Scientist: The target is an anti-sigma factor antagonist from Bacillaceae.

Target sequence: MIHFSTKEENERLEVTFEGDLDIDSTEVIGEQLLPLMGKYKSVLINFEQVPFVDSSGIGLLLDMVQTLGEAGTDVTISHVQKDVQDVFELLQIPDILGEGVVI

Starting nanobody, numbered sequentially along the chain: EVQLVESGGGVVQPGRSLRLSCAASGFTIEAYVMHWVRQAPGKGLEWIGNIIFRGVTNYNPSLKSLVTISRDDSTNTLYLQMNSLRAEDTAIYYCARRGFPFFYPGGDPRALDYWGKGTLVTVSS

This is the structural model for those sequences.
């Protein structure tokens, strides 16, 4: 399950994820994070403390980024750990999310 | 409990305007992607448009010049303004909420988890 903390800087929101990005993250992302992030034109998500993602968690991430993009919110994802980065590369996540999202 | 109740339908003459309302309860509409969809007699569902975070709206290109979607967050109410109504605008009009997680293009009915019962608009002289 993902937990998060935030730091606001004017129209930008910095979000730090902590824990496993998995099916148990559904309510946190859908009911708390998505509405919060949607208030901002720019969001940076720090993955430094995310050691594990599974297929359900990736689906949540893709839906979240797509929904924010439809609202005109620019999303970037940074500090992806090596094991998670390997999963992203295997599944071509950077290509699916679009240029400039995963940095 | 999530509920959506449309109102404001009825019989109107061609060329007139009409505003439909959708009262939401059990959730805060500001926090969700909200949609308007219609179904003309004997036809499939037609997406009208949505309203997203910060009031950003998107419209079906074929209807964009005829409709405006808005909401009032203080009353938790979604609106559809329709102008220059034509006989072909006769339909049941639904408001709906997009669910999560759904991996569908915006406007796809399969992405909508709660629907109102609809309000009938009849455009007739």
């Amino acid at each position: 399950m993902i937990h998060f903390s935030t730091k606001e800087e004017n129209e930008r929101l910095e979000v730090t994820f902590e824990g496993d990005l998995d099916i148990d993250s559904t309510e946190v992302i859908g009911e708390q994070l998505l509405p919060l992030m949607g208030k901002y034109k720019s969001v940076l998500i720090n993955f430094e403390q995310v050691p594990f993602v599974d297929s359900s968690g990736i689906g949540l991430l893709l839906d979240m980024v797509q929904t924010l993009g439809e609202a005109g919110t620019d999303v970037t994802i940074s500090h992806v750990q090596k094991d998670v980065q390997d999963v992203f590369e295997l599944l071509q996540i950077p290509d699916i999310l679009g240029e400039g999202v995963v940095i | 409990e999530v509920q959506l109740v449309e109102s404001g339908g009825g019989v109107v003459q061609p060329g007139r305007s009409l505003r439909l309302s959708c009262a939401a309860s059990g959730f805060t509409i500001e926090a969700y992607v909200m949609h308007w969809v219609r179904q003309a007699p004997g036809k499939g569902l037609e997406w009208i448009g949505n309203i997203i975070f910060r009031g950003v709206t998107n419209y079906n290109p074929s209807l964009k010049s005829l409709v405006t979607i808005s909401r009032d967050d203080s009353t938790n109410t979604l609106y559809l303004q329709m102008n220059s109504l034509r006989a072909e605008d006769t339909a049941i009009y639904y408001c709906a909420r997009r669910g999560f997680p759904f991996f569908y293009p915006g406007g796809d009915p399969r992405a909508l988890d709660y629907w109102g019962k609809g309000t009938l608009v009849t455009v007739s002289s």

Colleague: All structures and binding effects here are computed, not measured.

Scientist: What does I52L do in the binder's CDR2?

Colleague: The mutant ranks far higher and becomes the baseline for further substitutions. Leucine lies against the target's helical E70 and A71, just as isoleucine does. Elsewhere, binder F100 trades target T26 for M64, F102 reaches target Q66, and the F103 backbone gains a hydrogen bond to target D63, while R98 loses its packing against target T67. Moving the side chain's branch point may let the whole binder settle differently.

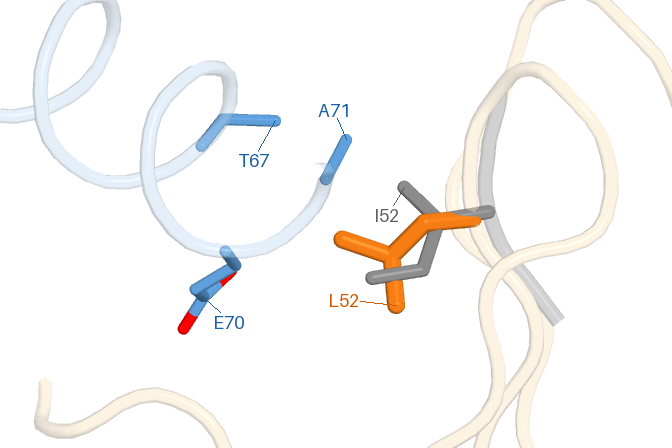
I52L beside target T67, E70 and A71, with the old side chain gray, the new one orange and target residues blue. In every panel, a dashed line is a polar contact in that particular model; only those that persist from model to model count as bonds in the text.

Scientist: And F102R, in CDR3?

Colleague: It ranks lower, so F102 stays. Phenylalanine rests against target D63 and Q66. Arginine keeps the backbone hydrogen bond to D63, forms salt bridges with D63 and E70, and hydrogen-bonds to Q66. However, binder F100 loses target M64, and F103 loses target G59 and its bond to D63. The new polar contacts apparently do not repay those losses.

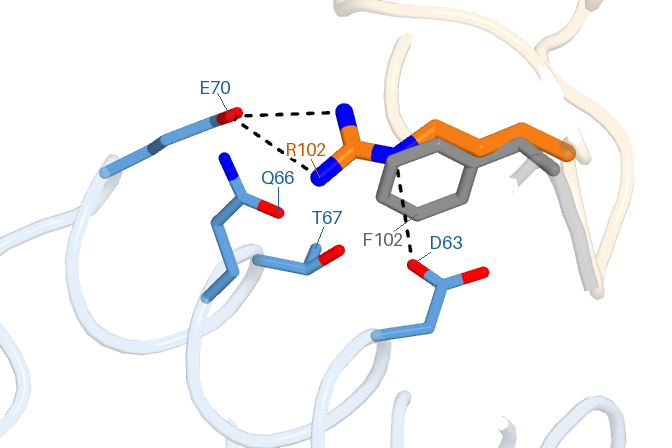
F102R with target D63, Q66, T67 and E70.

Scientist: How about A31N together with G106S?

Colleague: The pair is predicted to be advantageous, and both join the baseline. In CDR1, asparagine touches target P35 as alanine does. In CDR3, glycine only grazes target Q66 and E70, whereas serine hydrogen-bonds to E70. A small hydroxyl suits a carboxylate, so that bond is a plausible contributor, but neither substitution is tested alone.

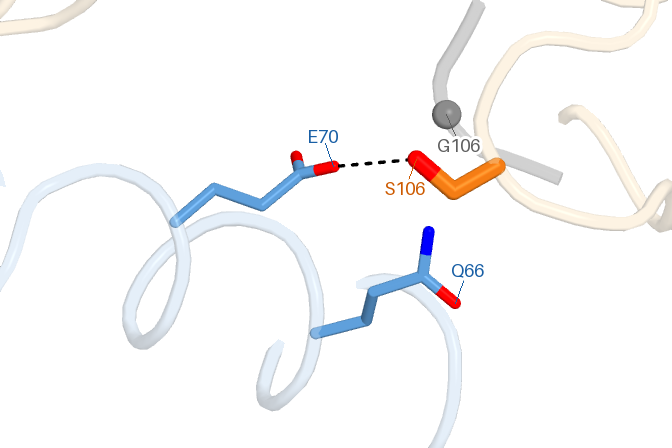
G106S near target Q66 and E70.

Scientist: What happens with L52K?

Colleague: It ranks far lower, and leucine is kept. L52 lies against target E70 and A71, but the lysine mutant cannot be placed reliably on the target. Although a positive charge near E70 looks attractive, the spot probably favors a compact hydrocarbon against alanine's methyl group and glutamate's nonpolar stem.

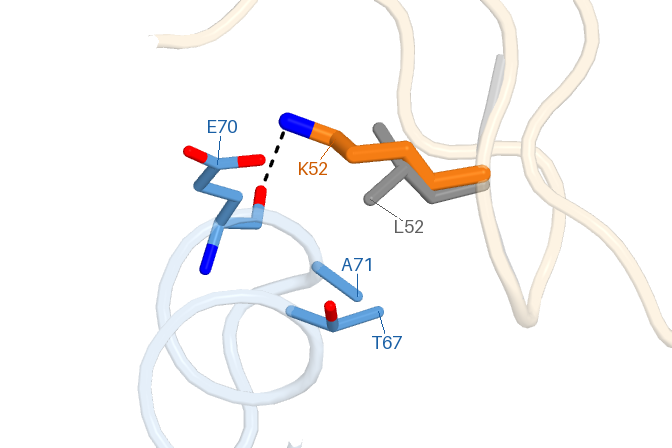
L52K with target T67, E70 and A71.

Scientist: And P101G with F103Y, both in CDR3?

Colleague: This mutant ranks lower and is set aside. Proline touches target L60, while glycine instead makes a backbone hydrogen bond to target D63. Tyrosine lies against target L62 and Q66, replacing phenylalanine's contacts with G59 and D63. The backbone of binder Y104 gains a bond to Q66, but binder F102 loses its hold on D63 and Q66. The loop seems to rearrange, and either substitution could be responsible.

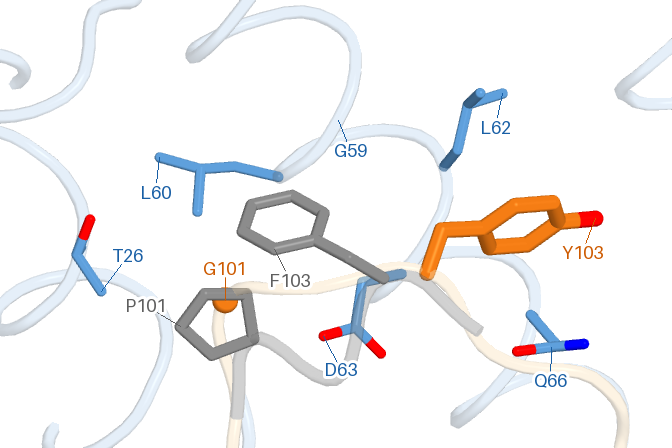
P101G and F103Y among target G59, L60, L62, D63 and Q66.

Scientist: What about L52I plus F53H?

Colleague: That is predicted to be very damaging, so the baseline stands. L52 normally meets target E70 and A71, and F53 sits among target L34, G38, T67 and A71. The mutant has no dependable bound structure. Histidine may be too polar for that patch, but isoleucine at 52 already ranks far below leucine in the starting design and could explain the drop itself.

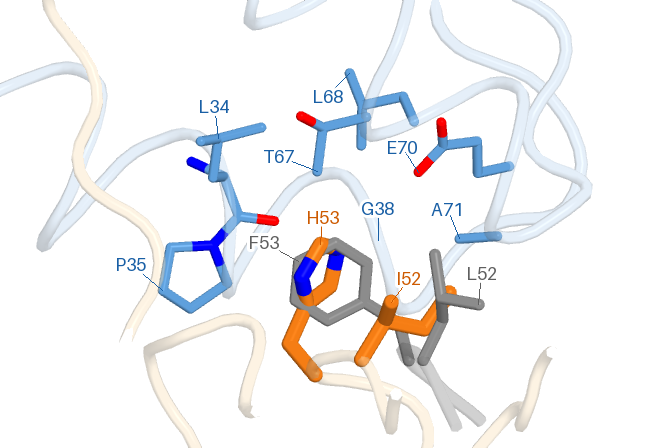
L52I and F53H with target L34, G38, T67, E70 and A71.

Scientist: How does N58E with R98D fare?

Colleague: It falls far below the baseline, and neither is kept. N58 in CDR2 only brushes target E70, while R98 in CDR3 forms a salt bridge with E70 and a hydrogen bond to target T67. The mutant's placement is uncertain. Removing the positive partner and adding acids near E70 would plausibly cause repulsion, though their shares cannot be separated.

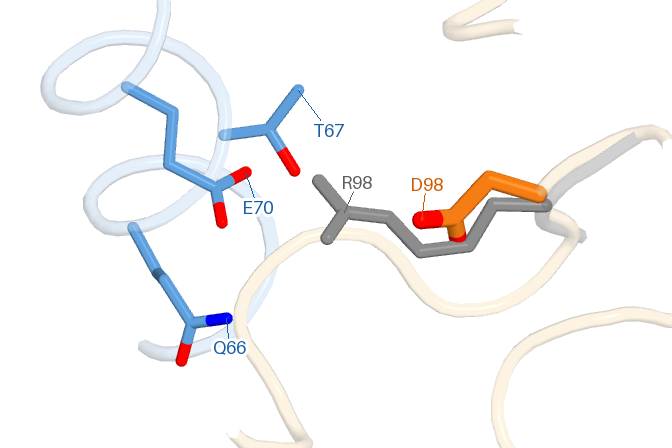
R98D, laid onto the baseline's pose, with target Q66, T67 and E70.

Scientist: And F53S combined with F100M?

Colleague: The combination ranks far lower and is dropped. In the baseline, F53 covers the target's patch around L34 and A71, and F100 nestles among target I29, G30, L34, L60, D63 and M64. No trustworthy complex emerges for the mutant. Each ring spans neighboring helices, a job that a small polar serine and a flexible methionine may do poorly.

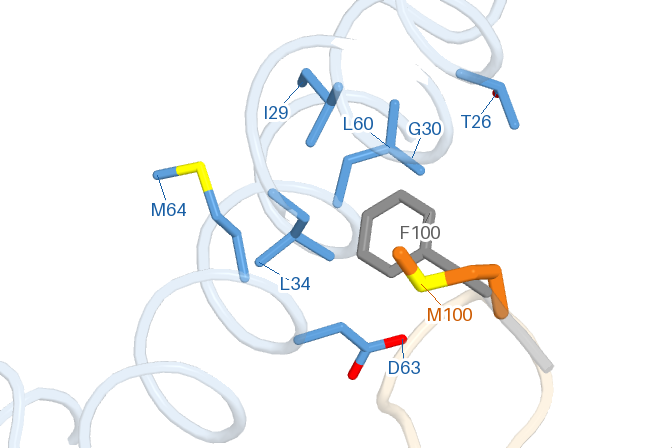
F100M, overlaid on the baseline's pose, among target I29, G30, L34, L60, D63 and M64.

Scientist: What if F53S is paired with N31F?

Colleague: That also ranks far lower, leaving the baseline unchanged. N31 touches target P35, next to the L34 that binder F53 covers, but the new contacts cannot be assigned with confidence. One reading is that a ring at 31 cannot replace the ring at 53, although N31F may carry its own cost.

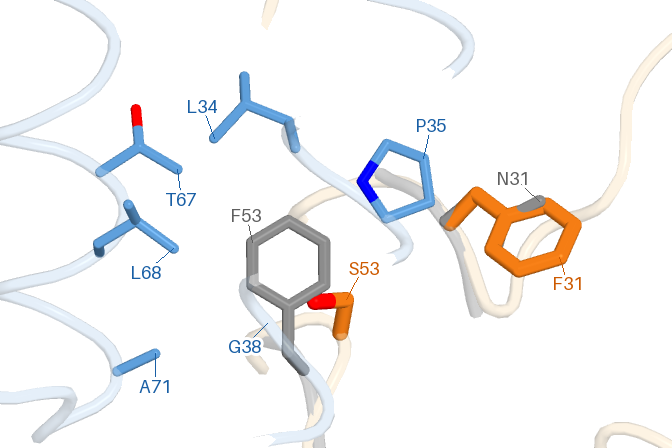
N31F and F53S, laid onto the baseline's pose, near target L34, P35, G38, T67 and A71.

Scientist: What does F100I do alone?

Colleague: It is predicted to be highly damaging, so F100 remains. Of the broad target pocket that phenylalanine fills, isoleucine reaches only G30. The backbones of binder F102 and F103 also lose their bonds to target D63, and F102 leaves target Q66. This suggests that the ring both fills the pocket and positions the following stretch of loop. Being hydrophobic appears insufficient without the reach and shape.

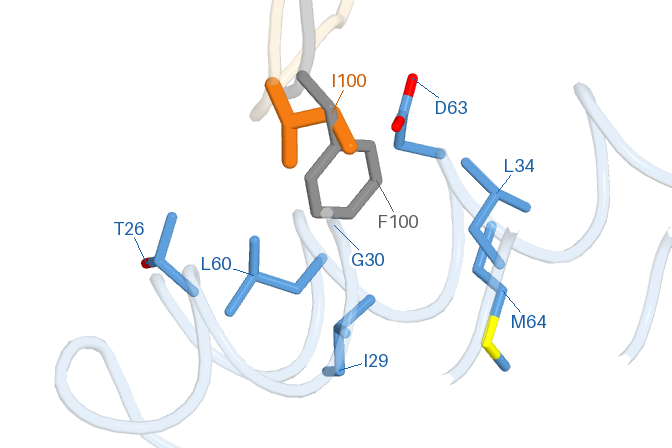
F100I with target I29, G30, L34, L60, D63 and M64.

Scientist: And R54G, in CDR2?

Colleague: The mutant ranks far lower, and arginine stays. R54 hydrogen-bonds to the target backbone at G38, Y40 and A71, bonds to T73 and leans on K39. Glycine makes no lasting contact, and binder F53 shifts from target G38 and A71 toward P35. Arginine probably suits this spot because helices end here, exposing backbone carbonyls to its hydrogen-bond donors.

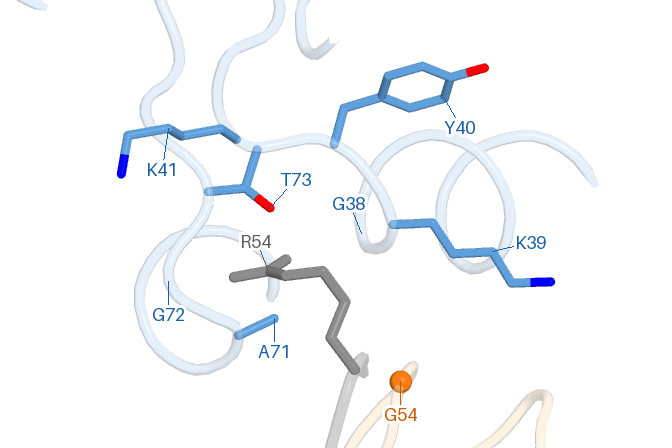
R54G with target G38, K39, Y40, A71 and T73.

Scientist: How about F53L with R98N?

Colleague: Together they rank far lower and are not carried forward. The modelled complex is too uncertain to show what replaces F53's packing around target L34 and A71, or R98's bonds to target T67 and E70. Leucine lacks the flat ring, and asparagine lacks the charge and length, so either loss could matter.

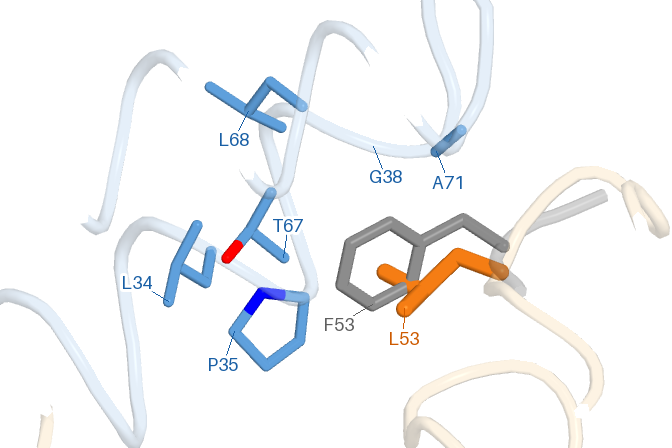
F53L beside target L34, G38, T67 and A71.

Scientist: What is the effect of F102K?

Colleague: A large drop in rank, so F102 is retained. Lysine keeps the backbone bond to target D63 but gives up the ring's packing against D63 and Q66. Binder R98 gains a salt bridge to D63, while F100 loses target M64, F103 its bond to target D63, and S106 its bond to target E70. As with arginine, a positive side chain here seems to unsettle its neighbors.

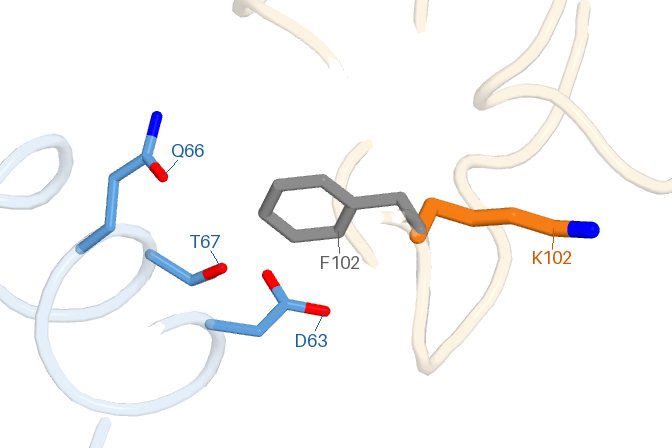
F102K with target D63, Q66 and T67.

Scientist: And F100R together with S106K?

Colleague: They are predicted to be severely damaging, and the baseline holds. F100 fills the pocket around target L34 and M64, and S106 bonds to target E70, but the mutant finds no convincing position. Burying a charge in that mostly nonpolar pocket is likely costly, while the lysine's own effect is unknown.

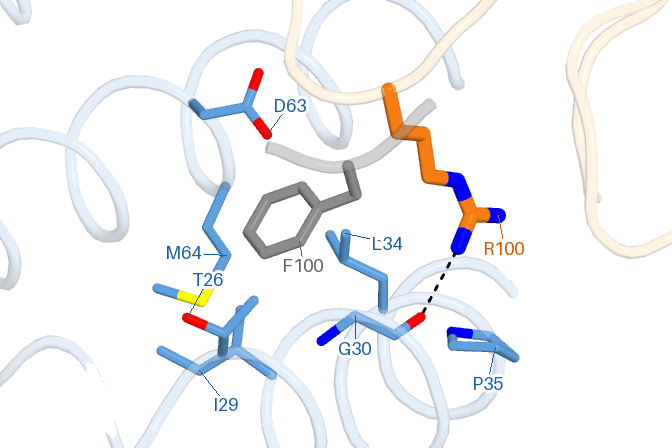
F100R among target I29, G30, L34, D63 and M64.

Scientist: What about F102G with F103Y?

Colleague: This pair ranks lower and is left out. Glycine preserves the backbone bond to target D63 but has no side chain to lay against D63 and Q66. Tyrosine makes no steady contact, whereas F103 touches target G59 and bonds to D63 through its backbone. Losses at either position could account for the result.

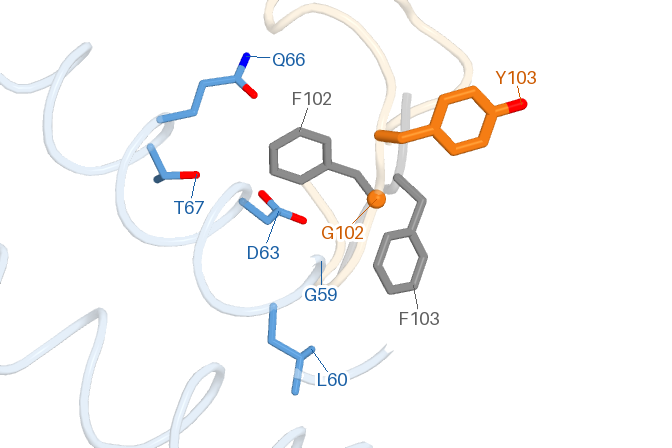
F102G and F103Y near target G59, L60, D63 and Q66.

Scientist: How does N31D with P101G compare?

Colleague: It ranks below the baseline, so neither is adopted. Aspartate touches target P35 as asparagine does, and glycine again swaps proline's contact with target L60 for a backbone bond to D63. Binder R98 gains bonds to target D63 and Q66, F102 loses its packing there, and F103 moves from target G59 to L62. Both mutants containing P101G lose that F102 packing, hinting that proline's rigidity shapes the loop, though it is never changed alone.

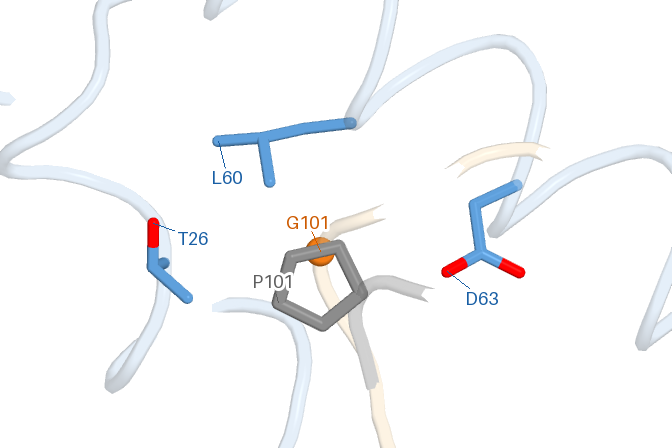
P101G with target T26, L60 and D63.

Scientist: And L52R with F53Q?

Colleague: The mutant ranks far lower and is discarded. L52 and F53 together cover target L34, G38, T67, E70 and A71, and no reliable arrangement is predicted for their replacements. Charged and polar groups probably cover this surface poorly, consistent with L52K.

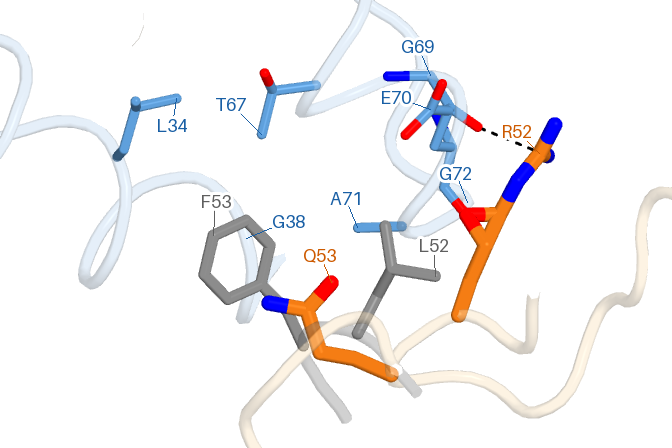
L52R and F53Q with target L34, G38, T67, E70 and A71.

Scientist: Which design ranks highest overall?

Colleague: The one carrying A31N, I52L and G106S. It ranks far above the start, and its predicted interface is moderately confident.

Its sequence is: EVQLVESGGGVVQPGRSLRLSCAASGFTIENYVMHWVRQAPGKGLEWIGNILFRGVTNYNPSLKSLVTISRDDSTNTLYLQMNSLRAEDTAIYYCARRGFPFFYPSGDPRALDYWGKGTLVTVSS

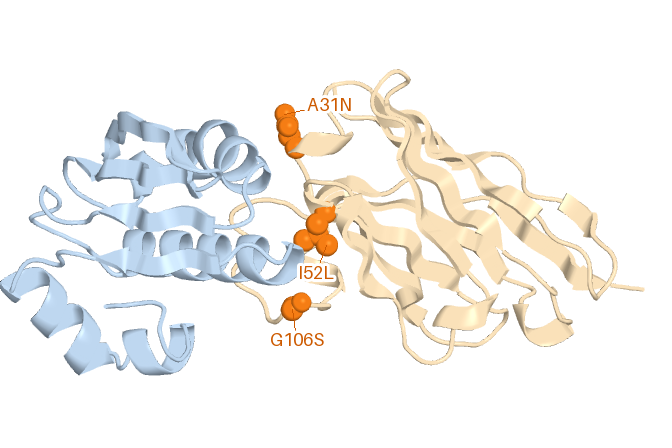
The final complex, with the target pale blue, the binder pale orange and the side chains from A31N, I52L and G106S as orange spheres.

Scientist: So what does this target want from a binder?

Colleague: The predictions favor well-shaped nonpolar side chains across its helices. Binder position 52 prefers leucine against target E70 and A71, and position 100 prefers phenylalanine in the pocket around target L34, L60 and M64. Phenylalanine also looks best at 53, though it is only changed in pairs.

Among polar contacts, they favor R54 against the target's helix ends and, on evidence from paired substitutions, R98 and S106 toward target E70. N31 beside target P35 comes with S106, its own contribution unresolved. They also favor keeping P101, F102 and F103, a stretch that presents its backbone to target D63.

What to avoid, by these predictions, is isoleucine at 52 or 100, removing the side chain at 54, and putting a positive charge at 52 or 102 merely because a target acid is nearby.